# Fitting a nanobody to a helical face

A lone tryptophan, with an arginine beside it, marked the binding site on the target, a bacterial four-helix bundle protein. Polar and charged side chains lined the same helix, and a nearby loop presented a phenylalanine. All structures and effects on binding described here came from computational prediction, with none measured at the bench.

Target sequence: MQTNPRKKFRFRQFRVYKDARKFAQELKEFSKKKFPKEEVFGLKSQLWRALDSIILNIAEGSDRGTDKDFALFLNRSHTSLNEVVACLDVALDNHYITLEENQIYILKAVDLADQLTAFRESLLKNPTK

Starting nanobody: QVQLVESGGGLVQAGGSLRLSCAASGYTLSTKDVGWFRQAPGKEREGVAAMLGIGGSTLYADSVKGRFTISRDKGKNTVYLQMDSLKPEDTATYYCAASKDDDGIVDLGHWGQGTQVTVSS

Predicted starting complex, target first:
């Protein structure tokens, strides 16, 4: 199988990376509209940190020395995604968002979690390095 | 030992500018959440600006948006707060703070001693 050596930063083409970026942007804009200003350095900052962590762990893991190491970083992305879901549940419990809004974003989080799981399983089952 | 040392405070007229610095020693700031907080006499401490270690996202209190800018210089292990268009209500002691580990700005473990900013009309 021929690689494309001219293509730097290959992680930018991963579906999971592109979807994580879109998810993060949507939730950051949503939280700006829905979370009260008292949460800027509270729940909102926690949410934003977790969203960025999903993206950056995919990127960092993609250039590790082995596929096993990459799989560990994808697990970190999944852990950060769990934190995002918890933030959405706290926002629901505090009445910042509706049940319908919570459910919409949890469904998007499920899709992203499935992509991370599938990618991680592929790396562990069929390592190339 | 960890130290955060603020500098750059002082007396300034309304509409003026100040740049606060927070130099860290015994601690590397480049991957940490860092922030500026302030406390005026008789008031609770409030967040002013923060920069997240992951991704570099910035957060600002509504009262300072468009006027204050947080930045960091990784080479100097220093965080800055550029304060423009200062108002008398910005008068406070300003504290630099940084996270110890992955806890983020909700559980900052390292704090400076503070620097006084006084804005006169």
């Amino acid at each position: 199988m021929q690689t494309n050596p001219r293509k730097k930063f290959r992680f930018r083409q991963f579906r999971v990376y592109k979807d994580a970026r879109k998810f993060a942007q949507e939730l950051k804009e949503f939280s700006k509209k829905k979370f009260p200003k008292e949460e800027v350095f509270g729940l909102k900052s926690q949410l934003w940190r977790a969203l960025d962590s999903i993206i950056l762990n995919i990127a960092e893991g993609s250039d590790r020395g082995t596929d096993k190491d990459f799989a560990l970083f994808l697990n970190r992305s999944h852990t950060s995604l769990n934190e995002v879901v918890a933030c959405l549940d706290v926002a629901l419990d505090n009445h910042y968002i509706t049940l319908e809004e919570n459910q919409i974003y949890i469904l998007k989080a499920v899709d992203l979690a499935d992509q991370l799981t599938a990618f991680r399983e592929s790396l562990l089952k069929n390592p190339t390095k | 030992q960890v130290q955060l040392v603020e500098s750059g405070g002082g007396l300034v007229q309304a509409g003026g500018s100040l740049r606060l610095s927070c130099a860290a020693s015994g601690y590397t700031l480049s991957t940490k959440d860092v922030g500026w907080f302030r406390q005026a006499p008789g008031k609770e401490r409030e967040g002013v600006a923060a920069m997240l270690g992951i991704g570099g996202s910035t957060l600002y209190a509504d009262s300072v948006k468009g006027r204050f800018t947080i930045s960091r210089d990784k080479g100097k292990n220093t965080v800055y707060l550029q304060m423009d268009s200062l108002k008398p209500e910005d008068t406070a002691t300003y504290y630099c703070a940084a996270s110890k580990d992955d806890d983020g700005i909700v559980d900052l473990g390292h704090w400076g001693q503070g620097t006084q900013v006084t804005v006169s009309s």

Residues are numbered sequentially along each chain, not by an antibody scheme. At the start, the binder's CDR1 loop formed a salt bridge from Asp33 to target Arg49. CDR2 lay along the helix around target Trp48, while Val106 in CDR3 rested on target Gly42 and Gln46.

## CDR2 along the helix

The first variant carried I54R, replacing a CDR2 isoleucine that lay against target Asp52, Ser53 and Leu56. The mutation was predicted to improve binding, and this variant became the parent sequence, the design on which further changes were made. Arg54 still touched target Leu56, but also hydrogen-bonded to Asn57 and formed a salt bridge with Glu60. Arginine probably suited the position because its hydrocarbon stem could cover the leucine while its charged tip reached polar partners.

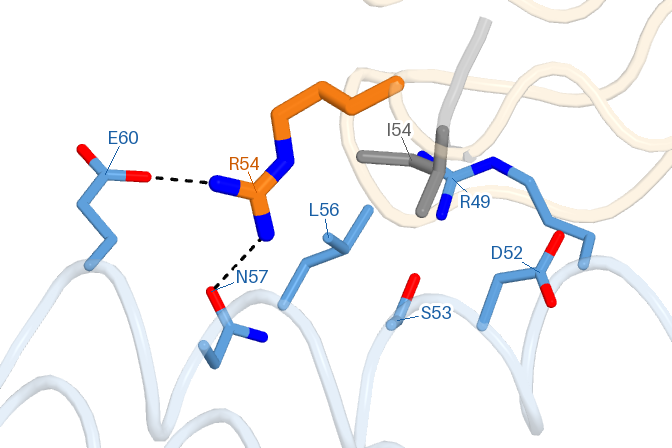
I54R is shown near target Leu56, Asn57 and Glu60, with the old side chain in gray, the new one in orange and target residues in blue. In every panel, a dashed line is a polar contact in that particular model; the text counts only contacts that most of the models share.

L52F+S57T changed binder Leu52, which contacted target Ser45, Trp48 and Arg49, and binder Ser57, which hydrogen-bonded to target Lys28 and Asp52. The calculation strongly favored the pair, and both joined the parent sequence. Phe52 kept the leucine's partners, while Thr57 retained the bond to target Asp52, gave up Lys28 and leaned on Trp48. Elsewhere, binder Ile105 and Val106 picked up contacts with target Ser45 and Gln46, respectively, and binder Leu59 parted from target Lys44. An aromatic ring and an added methyl group may have covered the tryptophan more fully, although this variant could not separate their contributions.

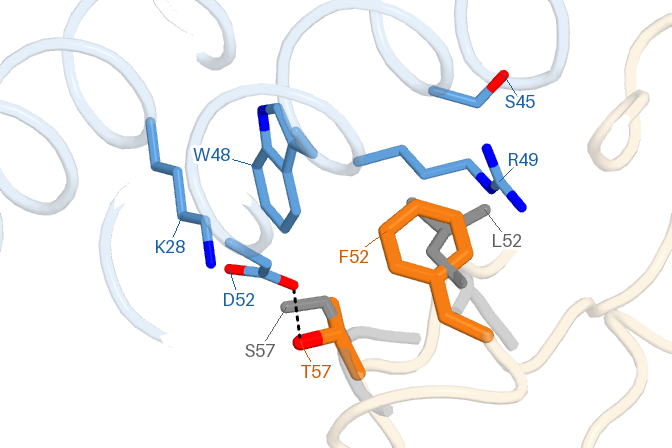
L52F+S57T is shown among target Lys28, Ser45, Trp48, Arg49 and Asp52.

## Around the target's tryptophan and arginine

In D33Q+G104E, both mutations lay near target Arg49, which binder Asp33 held in a salt bridge and binder Gly104 only grazed. By the model, this variant was far less likely to bind, and it was set aside. It could not be placed reliably on the target. Losing the charge pair or crowding the glycine's position could each have been responsible.

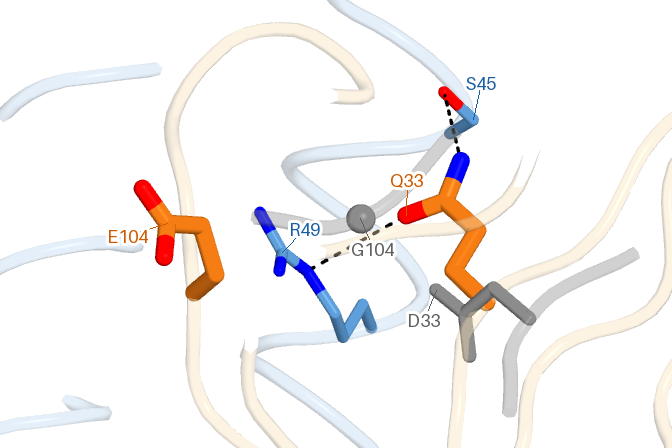
D33Q+G104E is shown beside target Ser45 and Arg49.

L59R put arginine in place of the CDR2 leucine that rested on target Ser45 and Trp48. It was expected to hurt greatly, so the leucine stayed. No dependable binding geometry emerged, but a long, charged side chain was plausibly a poor substitute for compact nonpolar packing.

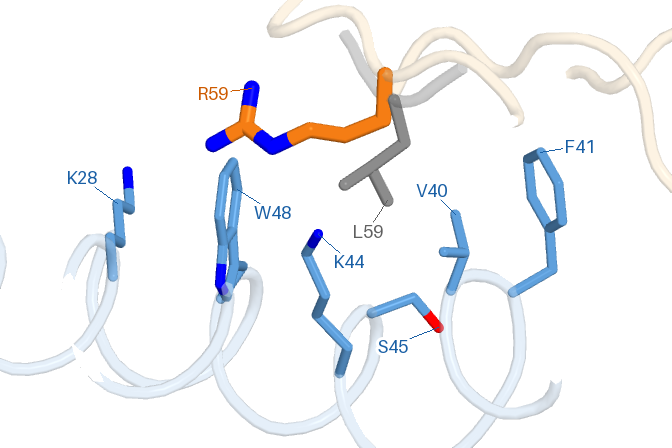
L59R is overlaid on the parent's pose near target Lys44, Ser45 and Trp48.

A50M+R54L enlarged binder Ala50, which touched target Phe41, and replaced the arginine that engaged target Leu56, Asn57 and Glu60. The combination was strongly disfavored by the calculation and was dropped. The arrangement of the complex was left uncertain. Leucine could not have supplied arginine's polar bonds, and methionine may have been too large, but neither mutation could be blamed individually.

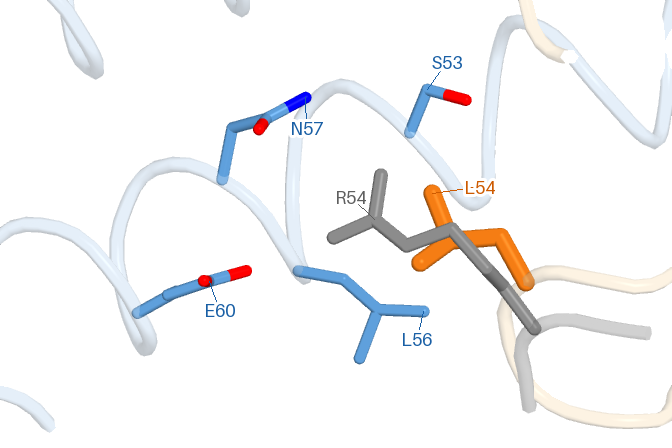
R54L is shown with target Ser53, Leu56, Asn57 and Glu60.

F52L restored the original leucine where the binder's phenylalanine met target Ser45, Trp48 and Arg49. This was predicted to impair binding severely, and the parent sequence kept Phe52. Leucine now reached only target Ser45, and binder Ile105 lost its own contact with that serine. Because Thr57 remained, the reversion isolated the value of Phe52 in this background. Its broad ring probably spanned the tryptophan and the arginine's stem better than leucine could.

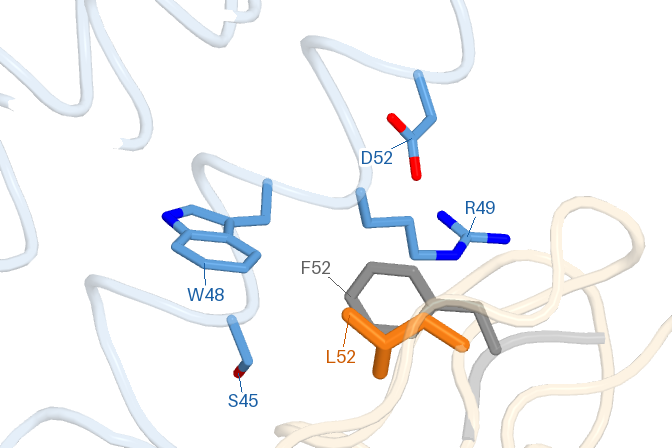
F52L is shown against target Ser45, Trp48 and Arg49.

L59A trimmed the binder leucine lying on target Ser45 and Trp48 to a methyl side chain. The model rated the variant much less likely to bind, and it was not kept. No trustworthy pose was found. Since alanine added neither charge nor bulk, the result suggested that the leucine's packing itself mattered.

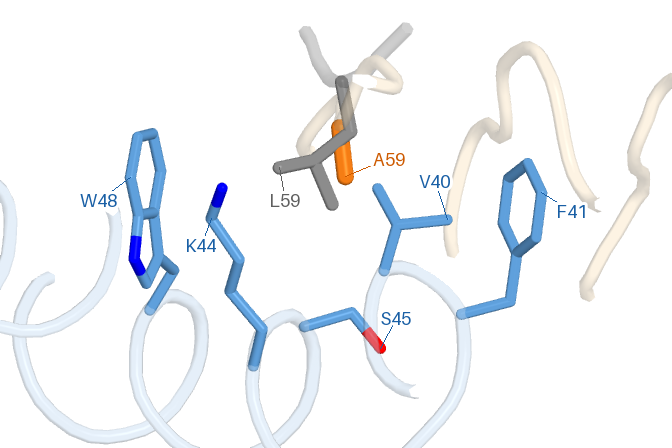
L59A is shown near target Phe41, Ser45 and Trp48.

D33Y+L59D exchanged the binder aspartate paired with target Arg49 for tyrosine, and the binder leucine on target Ser45 and Trp48 for aspartate. Together they were expected to hurt badly, and neither was carried forward. With the complex unresolved, the cause could have been the missing salt bridge, a carboxylate beside the tryptophan, or both.

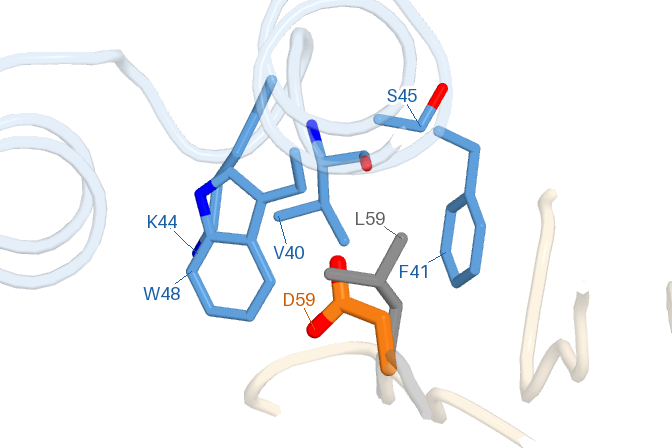
L59D is superimposed on the parent's pose beside target Lys44, Ser45 and Trp48.

## CDR3 and the start of the target helix

I105Y introduced an aromatic ring where the CDR3 isoleucine nestled against target Phe41 and Ser45. The calculation disfavored it heavily, leaving the parent sequence unchanged. Tyr105 kept target Phe41 but not Ser45, and binder Val106 came away from target Gly42. The larger, flatter side chain may have unseated this stretch of CDR3.

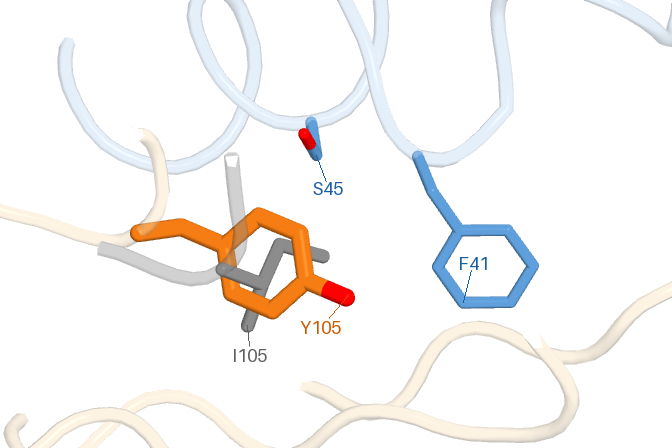
I105Y is shown next to target Phe41 and Ser45.

L59W+I105D altered binder residues that shared target Ser45, with Leu59 also touching target Trp48 and Ile105 touching target Phe41. Binding was predicted to be greatly impaired, and the variant was discarded. The model settled on no convincing placement. Excess bulk at one position and charge against a nonpolar ring at the other were both plausible causes.

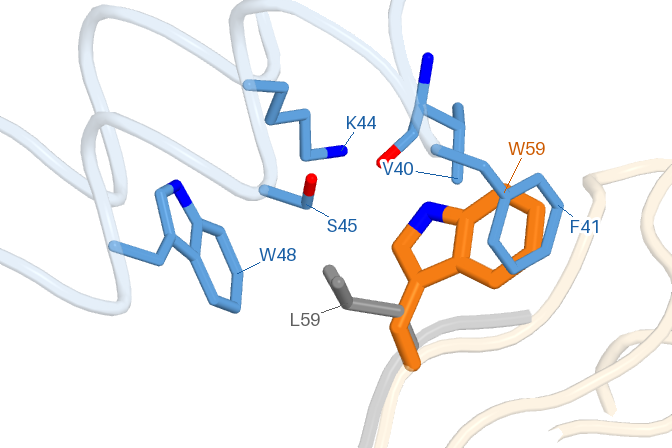
L59W is laid onto the parent's pose near target Phe41, Ser45 and Trp48.

G104D gave an acidic side chain to the binder glycine that skimmed target Arg49. It was strongly disfavored by the calculation, so glycine remained. Asp104 merely brushed target Gln46 and Arg49, forming no salt bridge, while binder Ile105 lost target Ser45. The added side chain apparently disturbed its neighbor without profiting from the nearby positive charge.

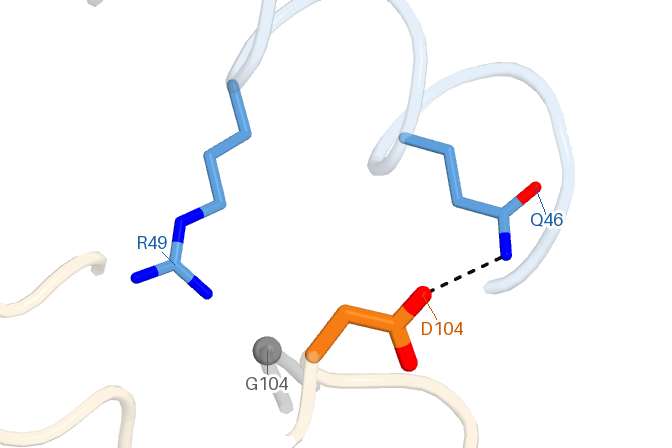
G104D is shown with target Gln46 and Arg49.

G104S placed a small, neutral side chain at the same binder position on the fringe of target Arg49. This variant too was far less likely to bind, by the model, and was rejected. Ser104 made no consistent contact with the target. Taken with the acidic replacements, this suggested that the loop needed glycine's small size or its unusual backbone freedom.

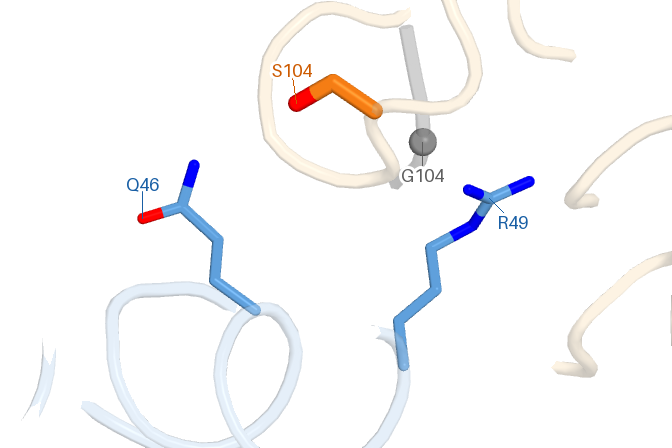
G104S is shown near target Gln46 and Arg49.

D102R+V106D reversed the charge of binder Asp102, whose backbone hydrogen-bonded to target Arg49, and replaced the binder valine on target Gly42 and Gln46. The pair was expected to hurt and was not adopted. Arg102 made only glancing contact with target Arg49, whereas Asp106 lay against target Gln46 and hydrogen-bonded to it but left Gly42. Repulsion between the arginines or loss of the valine's packing may have outweighed the new bond.

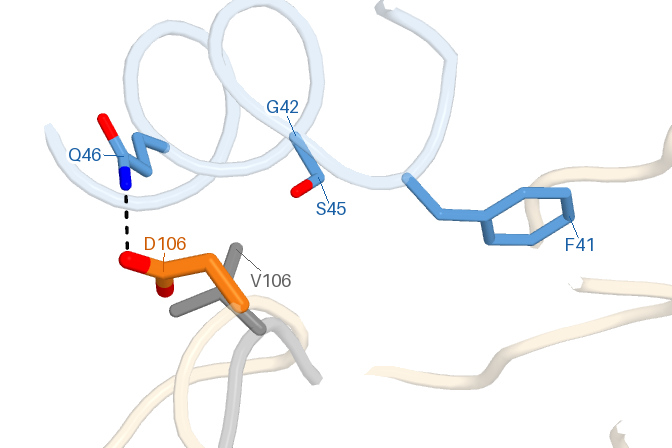
V106D is shown among target Phe41, Gly42, Ser45 and Gln46.

I105V removed a single carbon from the binder side chain touching target Phe41 and Ser45. The calculation disfavored the change, and isoleucine was retained. Val105 only grazed target Arg49, binder Asp102 lost its backbone bond to that arginine, and binder Val106 left target Gly42 and Gln46. The isoleucine's exact shape therefore seemed to help position the surrounding loop.

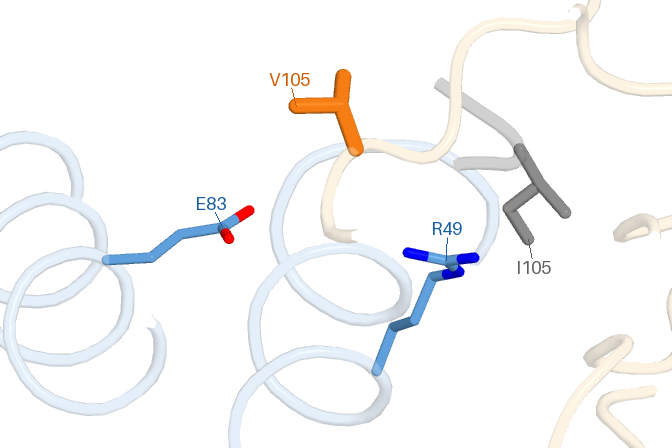
I105V is shown near target Arg49 and Glu83, with the parent laid onto the variant's pose.

## Polar contacts of CDR3 and CDR2

D102W substituted tryptophan for the binder aspartate whose backbone bonded to target Arg49. It was predicted to impair binding sharply and was not carried forward. Trp102 preserved the backbone bond, so the contacts did not explain the result.

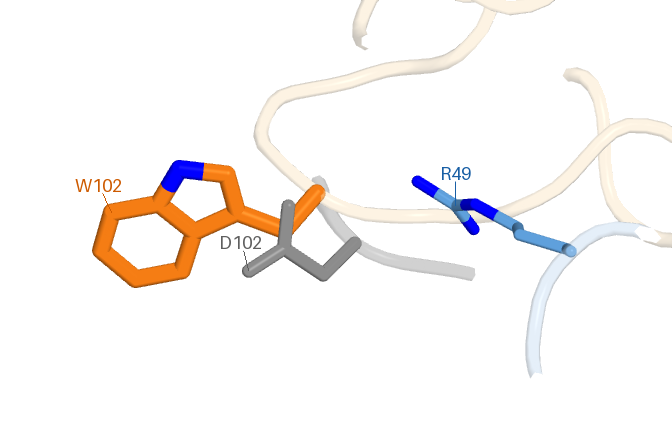
D102W is shown beside target Arg49.

R54G removed the binder side chain that reached target Leu56, Asn57 and Glu60. By the model, binding became much less likely, and Arg54 stayed. The variant had no well-defined position on the target. As with leucine here, the arginine's hydrogen bond and salt bridge were no longer possible, which probably contributed to the decline.

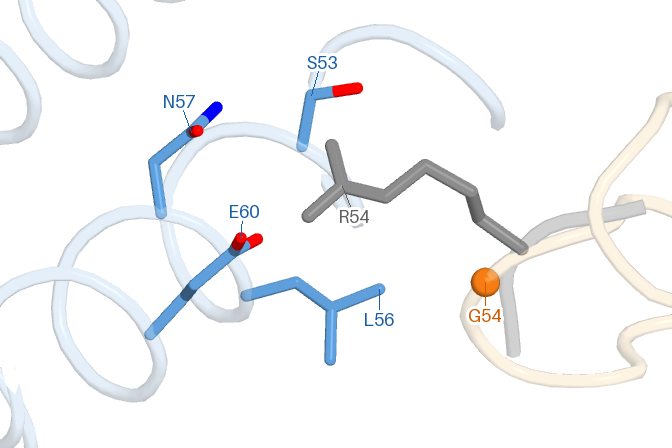
R54G is shown with target Ser53, Leu56, Asn57 and Glu60.

## The interface as a whole

The best design was L52F+I54R+S57T. The calculation strongly favored it over the starting nanobody, and its interface was predicted with confidence.

Final sequence: QVQLVESGGGLVQAGGSLRLSCAASGYTLSTKDVGWFRQAPGKEREGVAAMFGRGGTTLYADSVKGRFTISRDKGKNTVYLQMDSLKPEDTATYYCAASKDDDGIVDLGHWGQGTQVTVSS

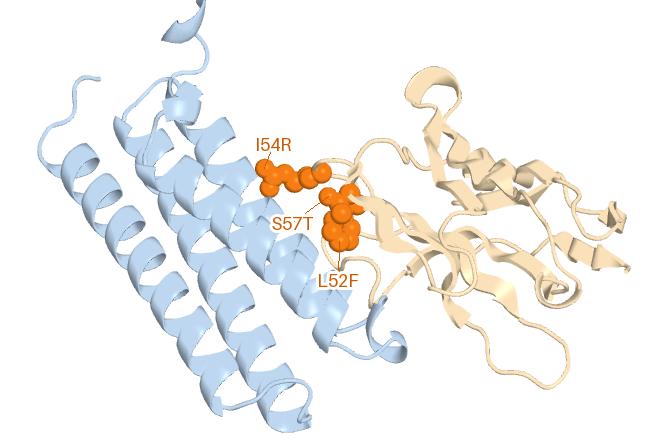
The final complex is shown with the target in pale blue, the binder in pale orange and the side chains changed by L52F+I54R+S57T as orange spheres.

The predictions favored a binder that surrounded target Trp48 with an aromatic Phe52, a medium-sized aliphatic Leu59 and a Thr57 that also hydrogen-bonded to target Asp52, though the threonine's own benefit was never isolated. Farther along the helix, they favored a long, positive Arg54 reaching target Asn57 and Glu60. In CDR3 they preferred glycine at 104, isoleucine at 105 against target Phe41 and Ser45, and aspartate at 102.

Other contacts in the favored model were not tested singly. Binder Asp33 and framework Asp62 formed salt bridges with target Arg49 and Lys37, respectively, and the binder's small nonpolar Ala50 and Val106 met the target loop. The changes to avoid, by these predictions, were removing the ring at binder position 52, stripping away the arginine at 54, shrinking or charging 59, putting tryptophan at 102, adding a side chain at 104, and making 105 either larger or smaller.